The target is holo-[acyl-carrier-protein] synthase from Leifsonia xyli subsp. xyli.

Target sequence: MIAGIGVDVVDLARFGRSLARTPALRDRLFTEAERGLPVHSLAARFAAKEALIKALGGSEGVRWHDLEIVSDEERNPAFVLRNVVERQALERGIAHIHVSMSHDAGIATAFVVLERDS

Starting nanobody, numbered sequentially along the chain: QVQLVESGGGLVQAGGSLRLSCAASGFTDSIYSMAWFRRAPGKEREFVAAINLYSGSTYYADSVKGRFTISRDHAKNTVSLQMNSLRPEDTAVYYCAAQLRAYLRWDSERRYSYWGQGTRVTVSA

Structure prediction before any mutation:
């Protein structure tokens, strides 16, 4: 059963300028494992984190480092949740978080679908 | 071929300890989480413990909390289950399981796609 959906879009050029202008922003938004990625990958991950927050219906108590995106060698992205957001998802009965990311035409986008076991 | 291999099972007296190990090999994708399940004679397989290999978060069945500890060994994709204060009701075949896709319900047997053949633990009174 679908428990929430979120989508977000990020302008690649604007995001890149923001990271360059404010060096601490990269560290604030991304975990150590994420930080070394190219700007287009970081923009997609930021879009994915925003999409997840929208799907959850808000960001109370959620920290950016509690929302890590990992990818396998087949480029299947997945969330690793920590702390408050992990507990909130489990308490709501959320069993799976589907995420898809793409970048093209100067933007990065992400879709998130929250699934409960029926 | 992908494989999970359990080791460390055996016979132990009640109150004793054992350490089980599970080594994963042949996987081309990163493993998201690993778990231990057990099957006692005449019973269905039940959840014991799980660990998320990215976050290090651990989860335990109520029956083993405070007695068992799951941890990741230094070897890649290898986990251990330290079992202390063992009781006769802990007698079972212990299975290692792995899932490659993120699934938050760590105790859901059907979501683990890969399984070992099991290692026997016998706890004598």
């Amino acid at each position: 059963m679908i428990a929430g959906i979120g989508v977000d879009v990020v302008d690649l050029a604007r995001f890149g300028r923001s990271l360059a202008r404010t060096p601490a922003l990269r560290d604030r938004l991304f975990t150590e494992a994420e930080r070394g990625l190219p700007v287009h990958s970081l923009a997609a991950r930021f879009a994915a984190k925003e999409a997840l927050i929208k799907a959850l219906g808000g960001s109370e108590g959620v920290r950016w480092h509690d929302l890590e995106i990992v990818s396998d060698e087949e480029r299947n992205p997945a969330f690793v949740l920590r702390n408050v957001v992990e507990r909130q998802a489990l308490e709501r009965g959320i069993a799976h978080i589907h995420v898809s990311m793409s970048h093209d035409a100067g933007i990065a986008t992400a879709f998130v679908v929250l699934e409960r076991d029926s | 071929q992908v494989q999970l291999v359990e080791s460390g099972g055996g016979l132990v007296q009640a109150g004793g300890s054992l350490r089980l190990s599970c080594a994963a090999s042949g996987f081309t994708d990163s493993i998201y989480s690993m778990a231990w399940f057990r099957r006692a004679p005449g019973k269905e397989r039940e959840f014991v413990a799980a660990i998320n290999l990215y976050s290090g978060s651990t989860y335990y069945a109520d029956s083993v909390k405070g007695r068992f500890t799951i941890s990741r060994d230094h070897a890649k994709n290898t986990v251990s289950l330290q079992m202390n204060s063992l009781r006769p009701e802990d007698t079972a075949v212990y299975y290692c399981a792995a899932q490659l896709r993120a699934y938050l319900r760590w105790d859901s047997e059907r979501r683990y796609s890969y399984w070992g053949q099991g290692t026997r633990v016998t706890v004598s009174a």

None of these binders has been made or tested; all structures and binding effects are predictions.

The first mutant is Leu100Gly, in the binder's CDR3. The starting design has no reliable placement on the target, so Leu100 has no contacts to describe. Against the target, Leu100Gly makes for a better predicted binder, and it becomes the template, the best design so far and the basis for further mutation. The nanobody now settles into a defined position, with a backbone-to-backbone hydrogen bond between Gly100 and target Glu73. Glycine has no side chain and allows unusual backbone angles, which may let the loop approach more closely.

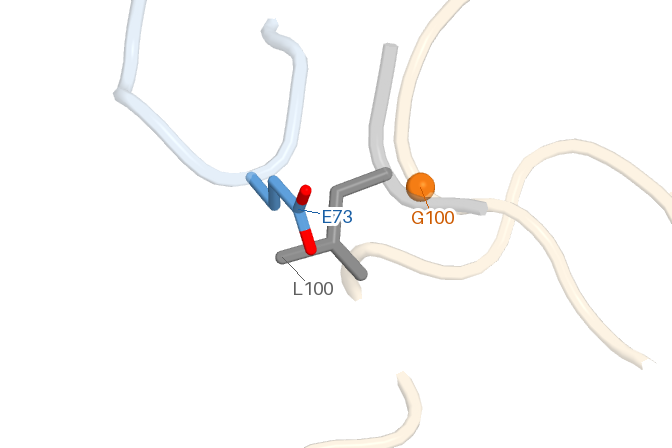
Leu100Gly is shown near target Glu73, with the old side chain in gray, the new residue in orange and the target in blue. Only one of the repeated predictions is pictured each time, with dashes for its possible hydrogen bonds; some don't hold up in repeat predictions, and the text doesn't count them.

Ser57Val changes a CDR2 serine that hydrogen-bonds to Glu86, on a target helix. In the prediction, this mutant looks like a long step backward, and the template keeps Ser57. No convincing complex emerges. Valine has no hydroxyl to offer the carboxylate, so the likely cost is a lost hydrogen bond and a greasy group beside a charge.

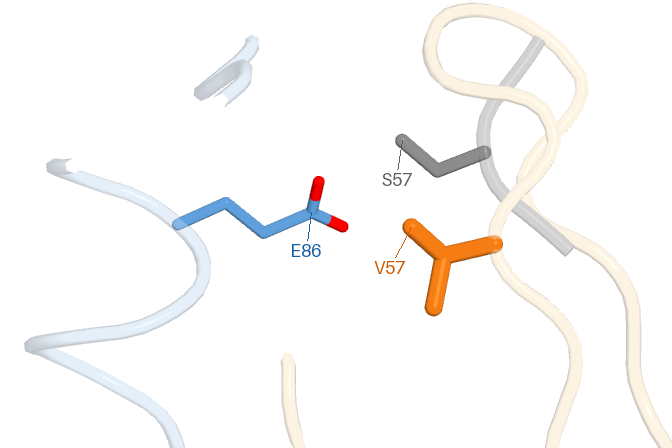
Ser57Val is shown with target Glu86.

Arg111Glu reverses the charge of a CDR3 residue that forms a salt bridge with target Asp117. The mutation leaves the binder's modelled hold on the target about as it was, and it is not carried forward. Glu111 has no lasting contact with the target. The salt bridge apparently adds little to this template, perhaps because a charged side chain here can turn toward water instead.

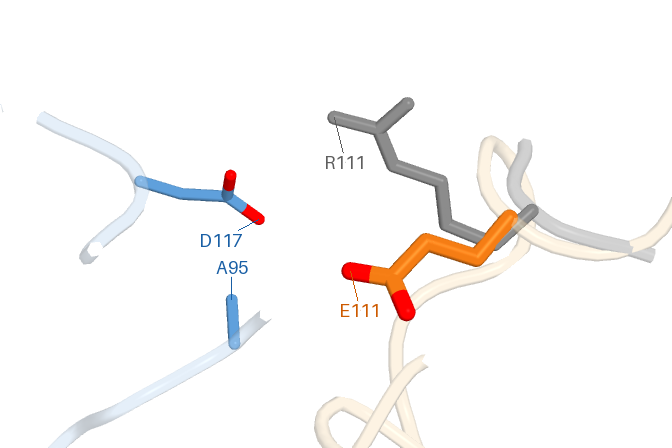
Arg111Glu is shown with target Ala95 and Asp117.

Tyr54Thr replaces a CDR2 tyrosine that rests against the target's strand residues Val70 and Val80, while its backbone hydrogen-bonds to target Arg82. With this mutation, the complex is expected to form far less readily, so Tyr54 stays. The mutant cannot be placed reliably. Threonine is probably too short to cover the two valines as a broad aromatic ring does.

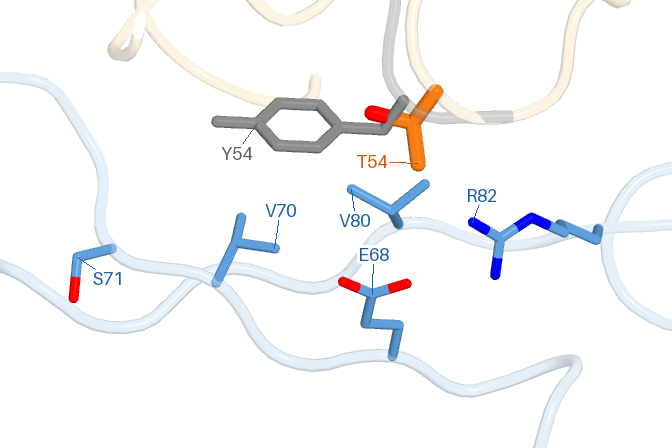
Tyr54Thr is shown among target Glu68, Val70, Ser71, Val80 and Arg82.

Arg111Leu puts a hydrophobic side chain in place of the binder arginine that pairs with target Asp117. Under this mutation, predicted affinity goes down, and the template is unchanged. The binder no longer has a well-defined position. Losing the salt bridge is an unlikely explanation alone, since glutamate loses it too. More plausibly, this position prefers a polar, well-hydrated side chain.

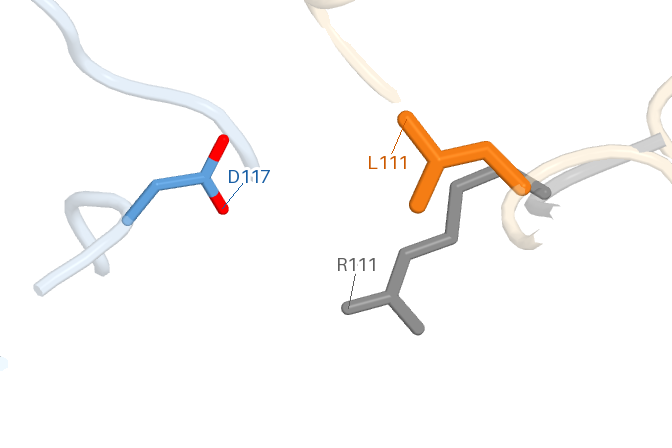
Arg111Leu is shown beside target Asp117.

Gly56Asp adds an acidic side chain at a CDR2 position with no persistent target contact. This mutant is predicted to gain affinity and becomes the template, now Gly56Asp/Leu100Gly. Asp56 makes no persistent contact either, so the contacts do not explain the gain. One possibility is that replacing a flexible glycine steadies the loop between its contacting neighbours.

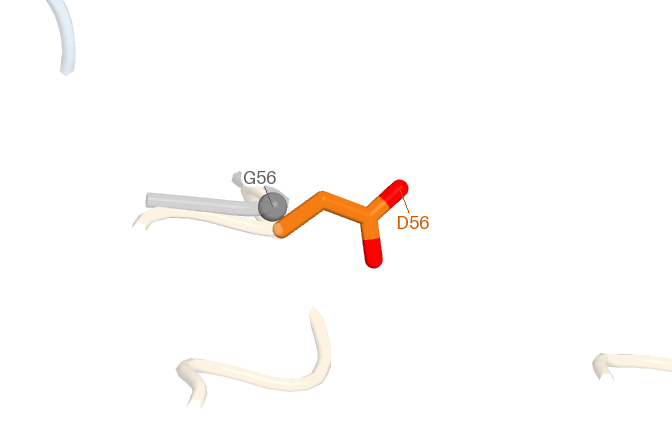
Gly56Asp is shown with no target residue close enough to draw.

Tyr54Arg exchanges the binder's ring over target Val70 and Val80 for a long, positive side chain. The mutation makes for a much worse predicted binder and is set aside. No dependable binding arrangement appears. Arginine has the reach that threonine lacks, but its flexible chain and charged tip probably suit the nonpolar patch poorly.

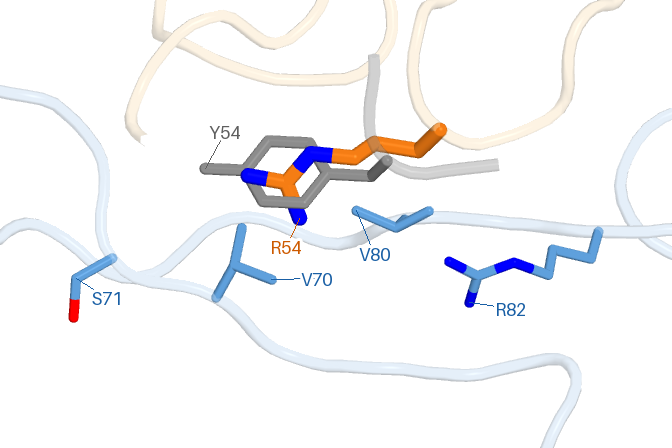
Tyr54Arg is shown with target Val70, Ser71, Val80 and Arg82.

Ser55Asn enlarges a CDR2 residue that lies against target Arg82. Honestly, the mutant looks like a major setback for predicted binding, and Ser55 remains. Its position on the target is uncertain. Both side chains are polar, which suggests that the trouble is size or shape: the amide may not fit where the hydroxyl does.

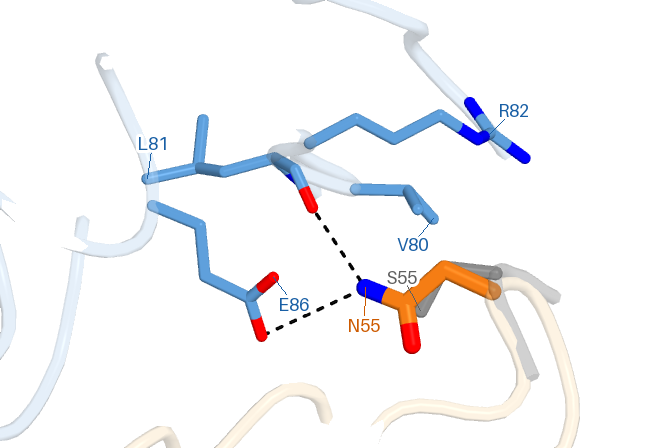
Ser55Asn is shown with target Val80, Leu81, Arg82 and Glu86.

Tyr103Leu alters a CDR3 tyrosine that touches target Ala95 and His96 and hydrogen-bonds to target Asp117. It leaves the binder's computed hold far looser than the template's and is dropped. The mutant finds no clear seat on the target. Leucine's side chain cannot hydrogen-bond, and its branched, nonpolar bulk may sit badly against this strand.

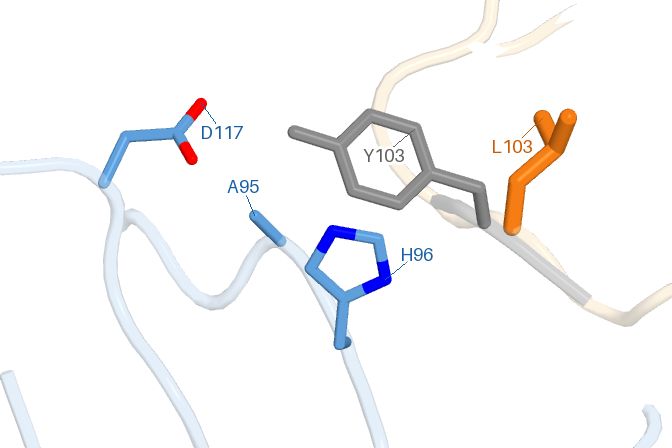
Tyr103Leu is shown with target Ala95, His96 and Asp117.

Tyr54Gln puts a neutral amide where the binder's tyrosine meets target Val70 and Val80. If the binder undergoes this mutation, the complex is predicted to form much less readily, so the template keeps its tyrosine. Again there is no trustworthy placement. Short, charged and neutral polar replacements all fare badly, pointing to the ring's flat, nonpolar face as the useful feature.

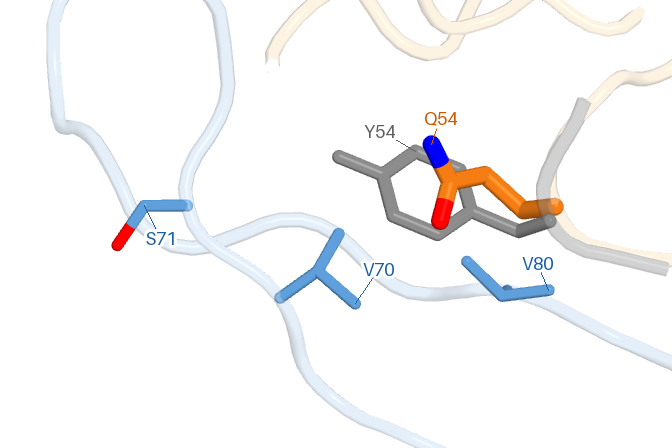
Tyr54Gln is shown with target Val70, Ser71 and Val80.

Tyr103Ser trims the CDR3 tyrosine that contacts target Ala95, His96 and Asp117 to a small hydroxyl-bearing residue. Under this mutation, predicted affinity goes up sharply, and the template becomes Gly56Asp/Leu100Gly/Tyr103Ser. Ser103 hydrogen-bonds to the backbone of target Ala95. Elsewhere, binder Ser30 comes to rest against target Asp72, while binder Gly100 loses its backbone bond to target Glu73. A small polar residue probably lets the loop draw close to the strand and the whole binder shift a little. Unlike leucine, serine supplies a new hydrogen bond in exchange for the tyrosine's contacts.

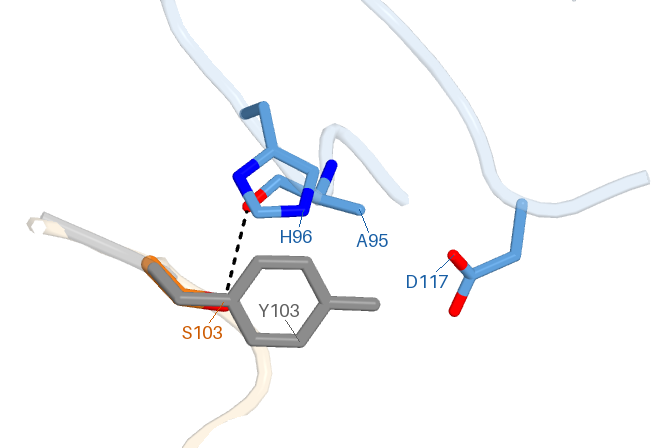
Tyr103Ser is shown with target Ala95, His96 and Asp117.

Ser103Val changes the binder serine that now bonds to the backbone of target Ala95. The mutant is expected to lose a great deal of affinity, and Ser103 is retained. No well-defined complex is found. Valine is fairly small, but like leucine it is branched and nonpolar, so reducing size seems insufficient without a hydrogen-bonding group.

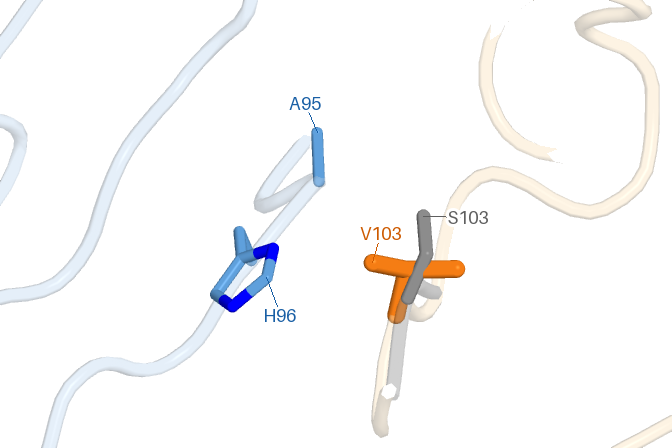
Ser103Val is shown beside target Ala95 and His96.

Tyr59Phe removes the hydroxyl from a CDR2 tyrosine that both leans on and hydrogen-bonds to target Glu86. It makes for an essentially unchanged binder in the prediction, and the template keeps Tyr59. Phe59 sits against target Leu90 instead. Nonpolar contact with the helix may make up for the lost polar one.

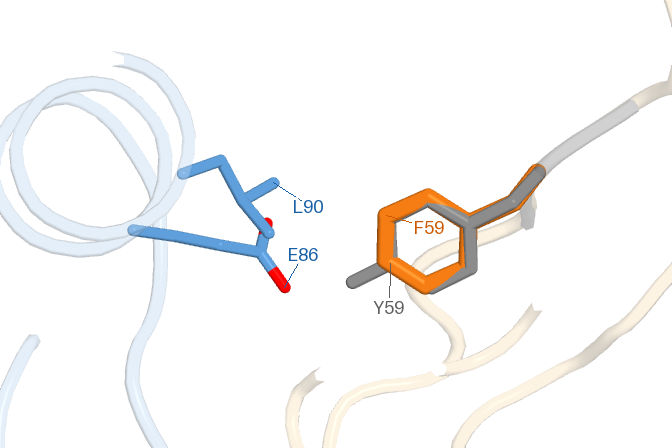
Tyr59Phe is shown with target Glu86 and Leu90.

Trp106Leu shrinks a CDR3 tryptophan that only grazes target Glu86 and Leu90. For modelled binding, this mutant looks like a large step backward, so Trp106 stays. Leu106 has no consistent contact with the target. Such light contacts hardly explain so large a loss. The tryptophan may instead support the shape of CDR3 from within the binder.

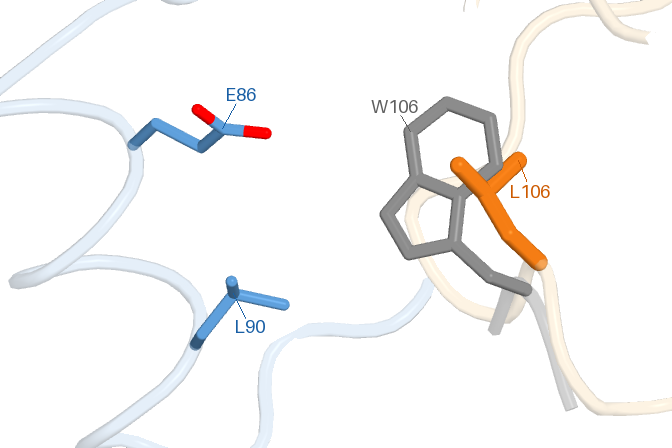
Trp106Leu is shown with target Glu86 and Leu90.

Asn52Met replaces a CDR2 asparagine that just brushes target Val80. The mutation leaves the predicted hold much looser and is not adopted. The binder has no settled position, and the old contact offers little explanation. Asparagine often braces loops through hydrogen bonds, and the longer, nonpolar methionine may remove such support or crowd the interface.

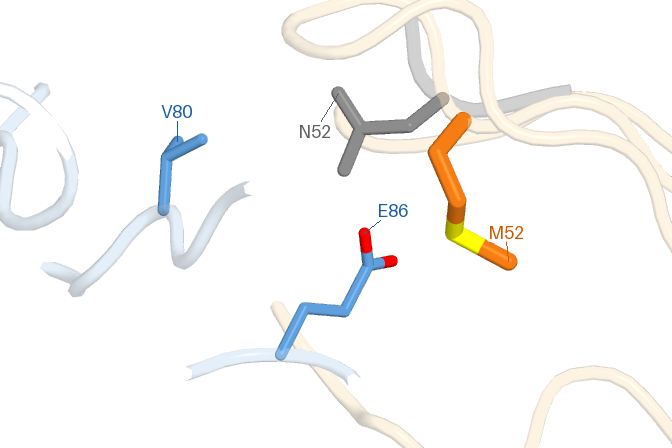
Asn52Met is shown with target Val80 and Glu86.

Arg110Lys swaps one positive residue for another at a CDR3 position in glancing contact with target Asp117. The complex is expected to form about as readily as before, and the template keeps Arg110. Lys110 makes no sustained target contact, which suggests that the arginine's slight touch contributes little.

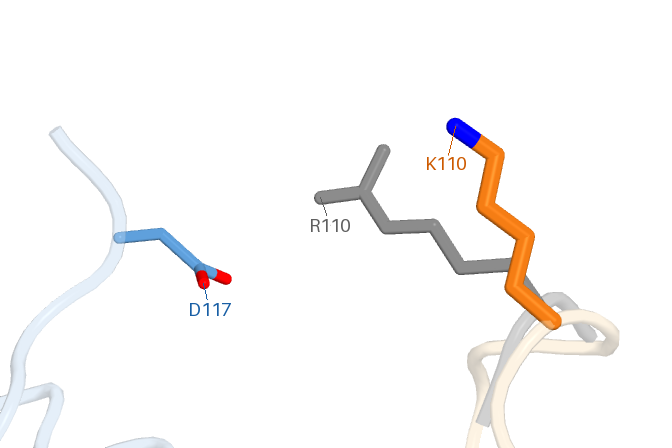
Arg110Lys is shown near target Asp117.

Arg111Lys changes a binder arginine that, in the current template, lies against and hydrogen-bonds to target His96 as well as pairing with target Asp117. Under this mutation, computed affinity holds roughly steady, and Arg111 stays. Lys111 reproduces all these interactions, probably because it too carries a positive charge on a long, flexible chain.

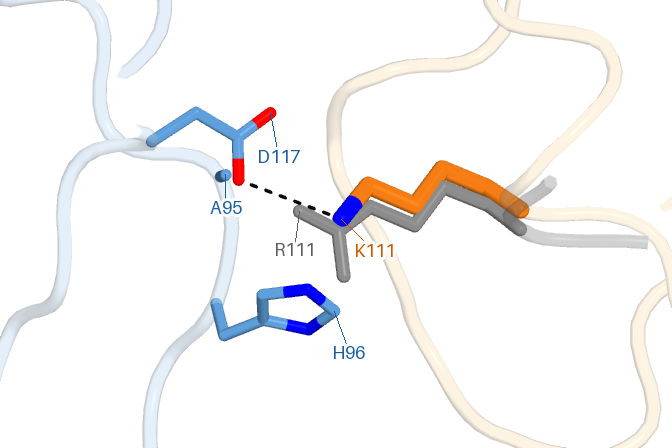
Arg111Lys is shown with target Ala95, His96 and Asp117.

The best design overall is Gly56Asp/Leu100Gly/Tyr103Ser. It is predicted to bind far better than the starting nanobody, though its interface is modelled with only moderate confidence.

Final sequence: QVQLVESGGGLVQAGGSLRLSCAASGFTDSIYSMAWFRRAPGKEREFVAAINLYSDSTYYADSVKGRFTISRDHAKNTVSLQMNSLRPEDTAVYYCAAQGRASLRWDSERRYSYWGQGTRVTVSA

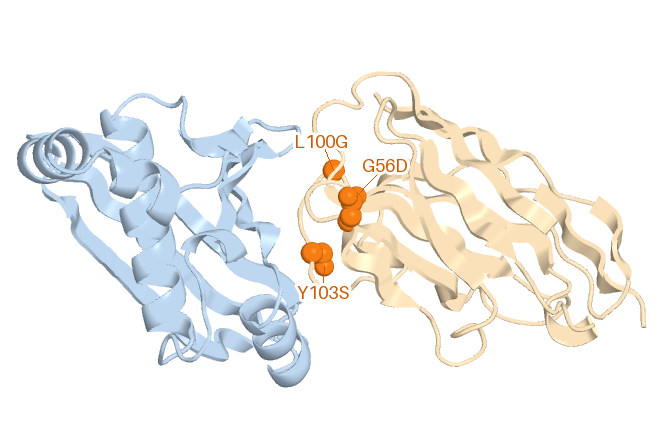
The final complex is shown with the target in pale blue, the binder in pale orange and the side chains that differ from the start as orange spheres.

Against this target, the predictions favor an interface carried mainly by CDR2 and CDR3. In CDR2, they favor aromatic Tyr54 over target Val70 and Val80, small Ser55 against target Arg82, and the Ser57 hydroxyl directed at target Glu86. Binder position 56 does better with aspartate than glycine despite having no steady contact, and position 59 accepts either tyrosine or phenylalanine.

In CDR3, they favor glycine at 100 and a small hydrogen-bonding serine at 103, beside the backbone of target Ala95. Binder position 111 tolerates either charge, and 110 takes arginine or lysine. The final model also has binder Leu104 against target Ile94 and Ala95, binder Arg105 paired with target Asp117, and binder Tyr114 bonded to target Glu73. From CDR1, Ser30 touches target Asp72 and Glu73, and Tyr32 bonds to the backbone of target Phe79. No mutant probes these five binder residues, so their importance is unknown.

The predictions argue against giving up the ring at binder position 54, enlarging Ser55, or placing branched nonpolar side chains at 57, 103 or 111. They also favor keeping the binder's Asn52 and Trp106, however lightly these touch the target.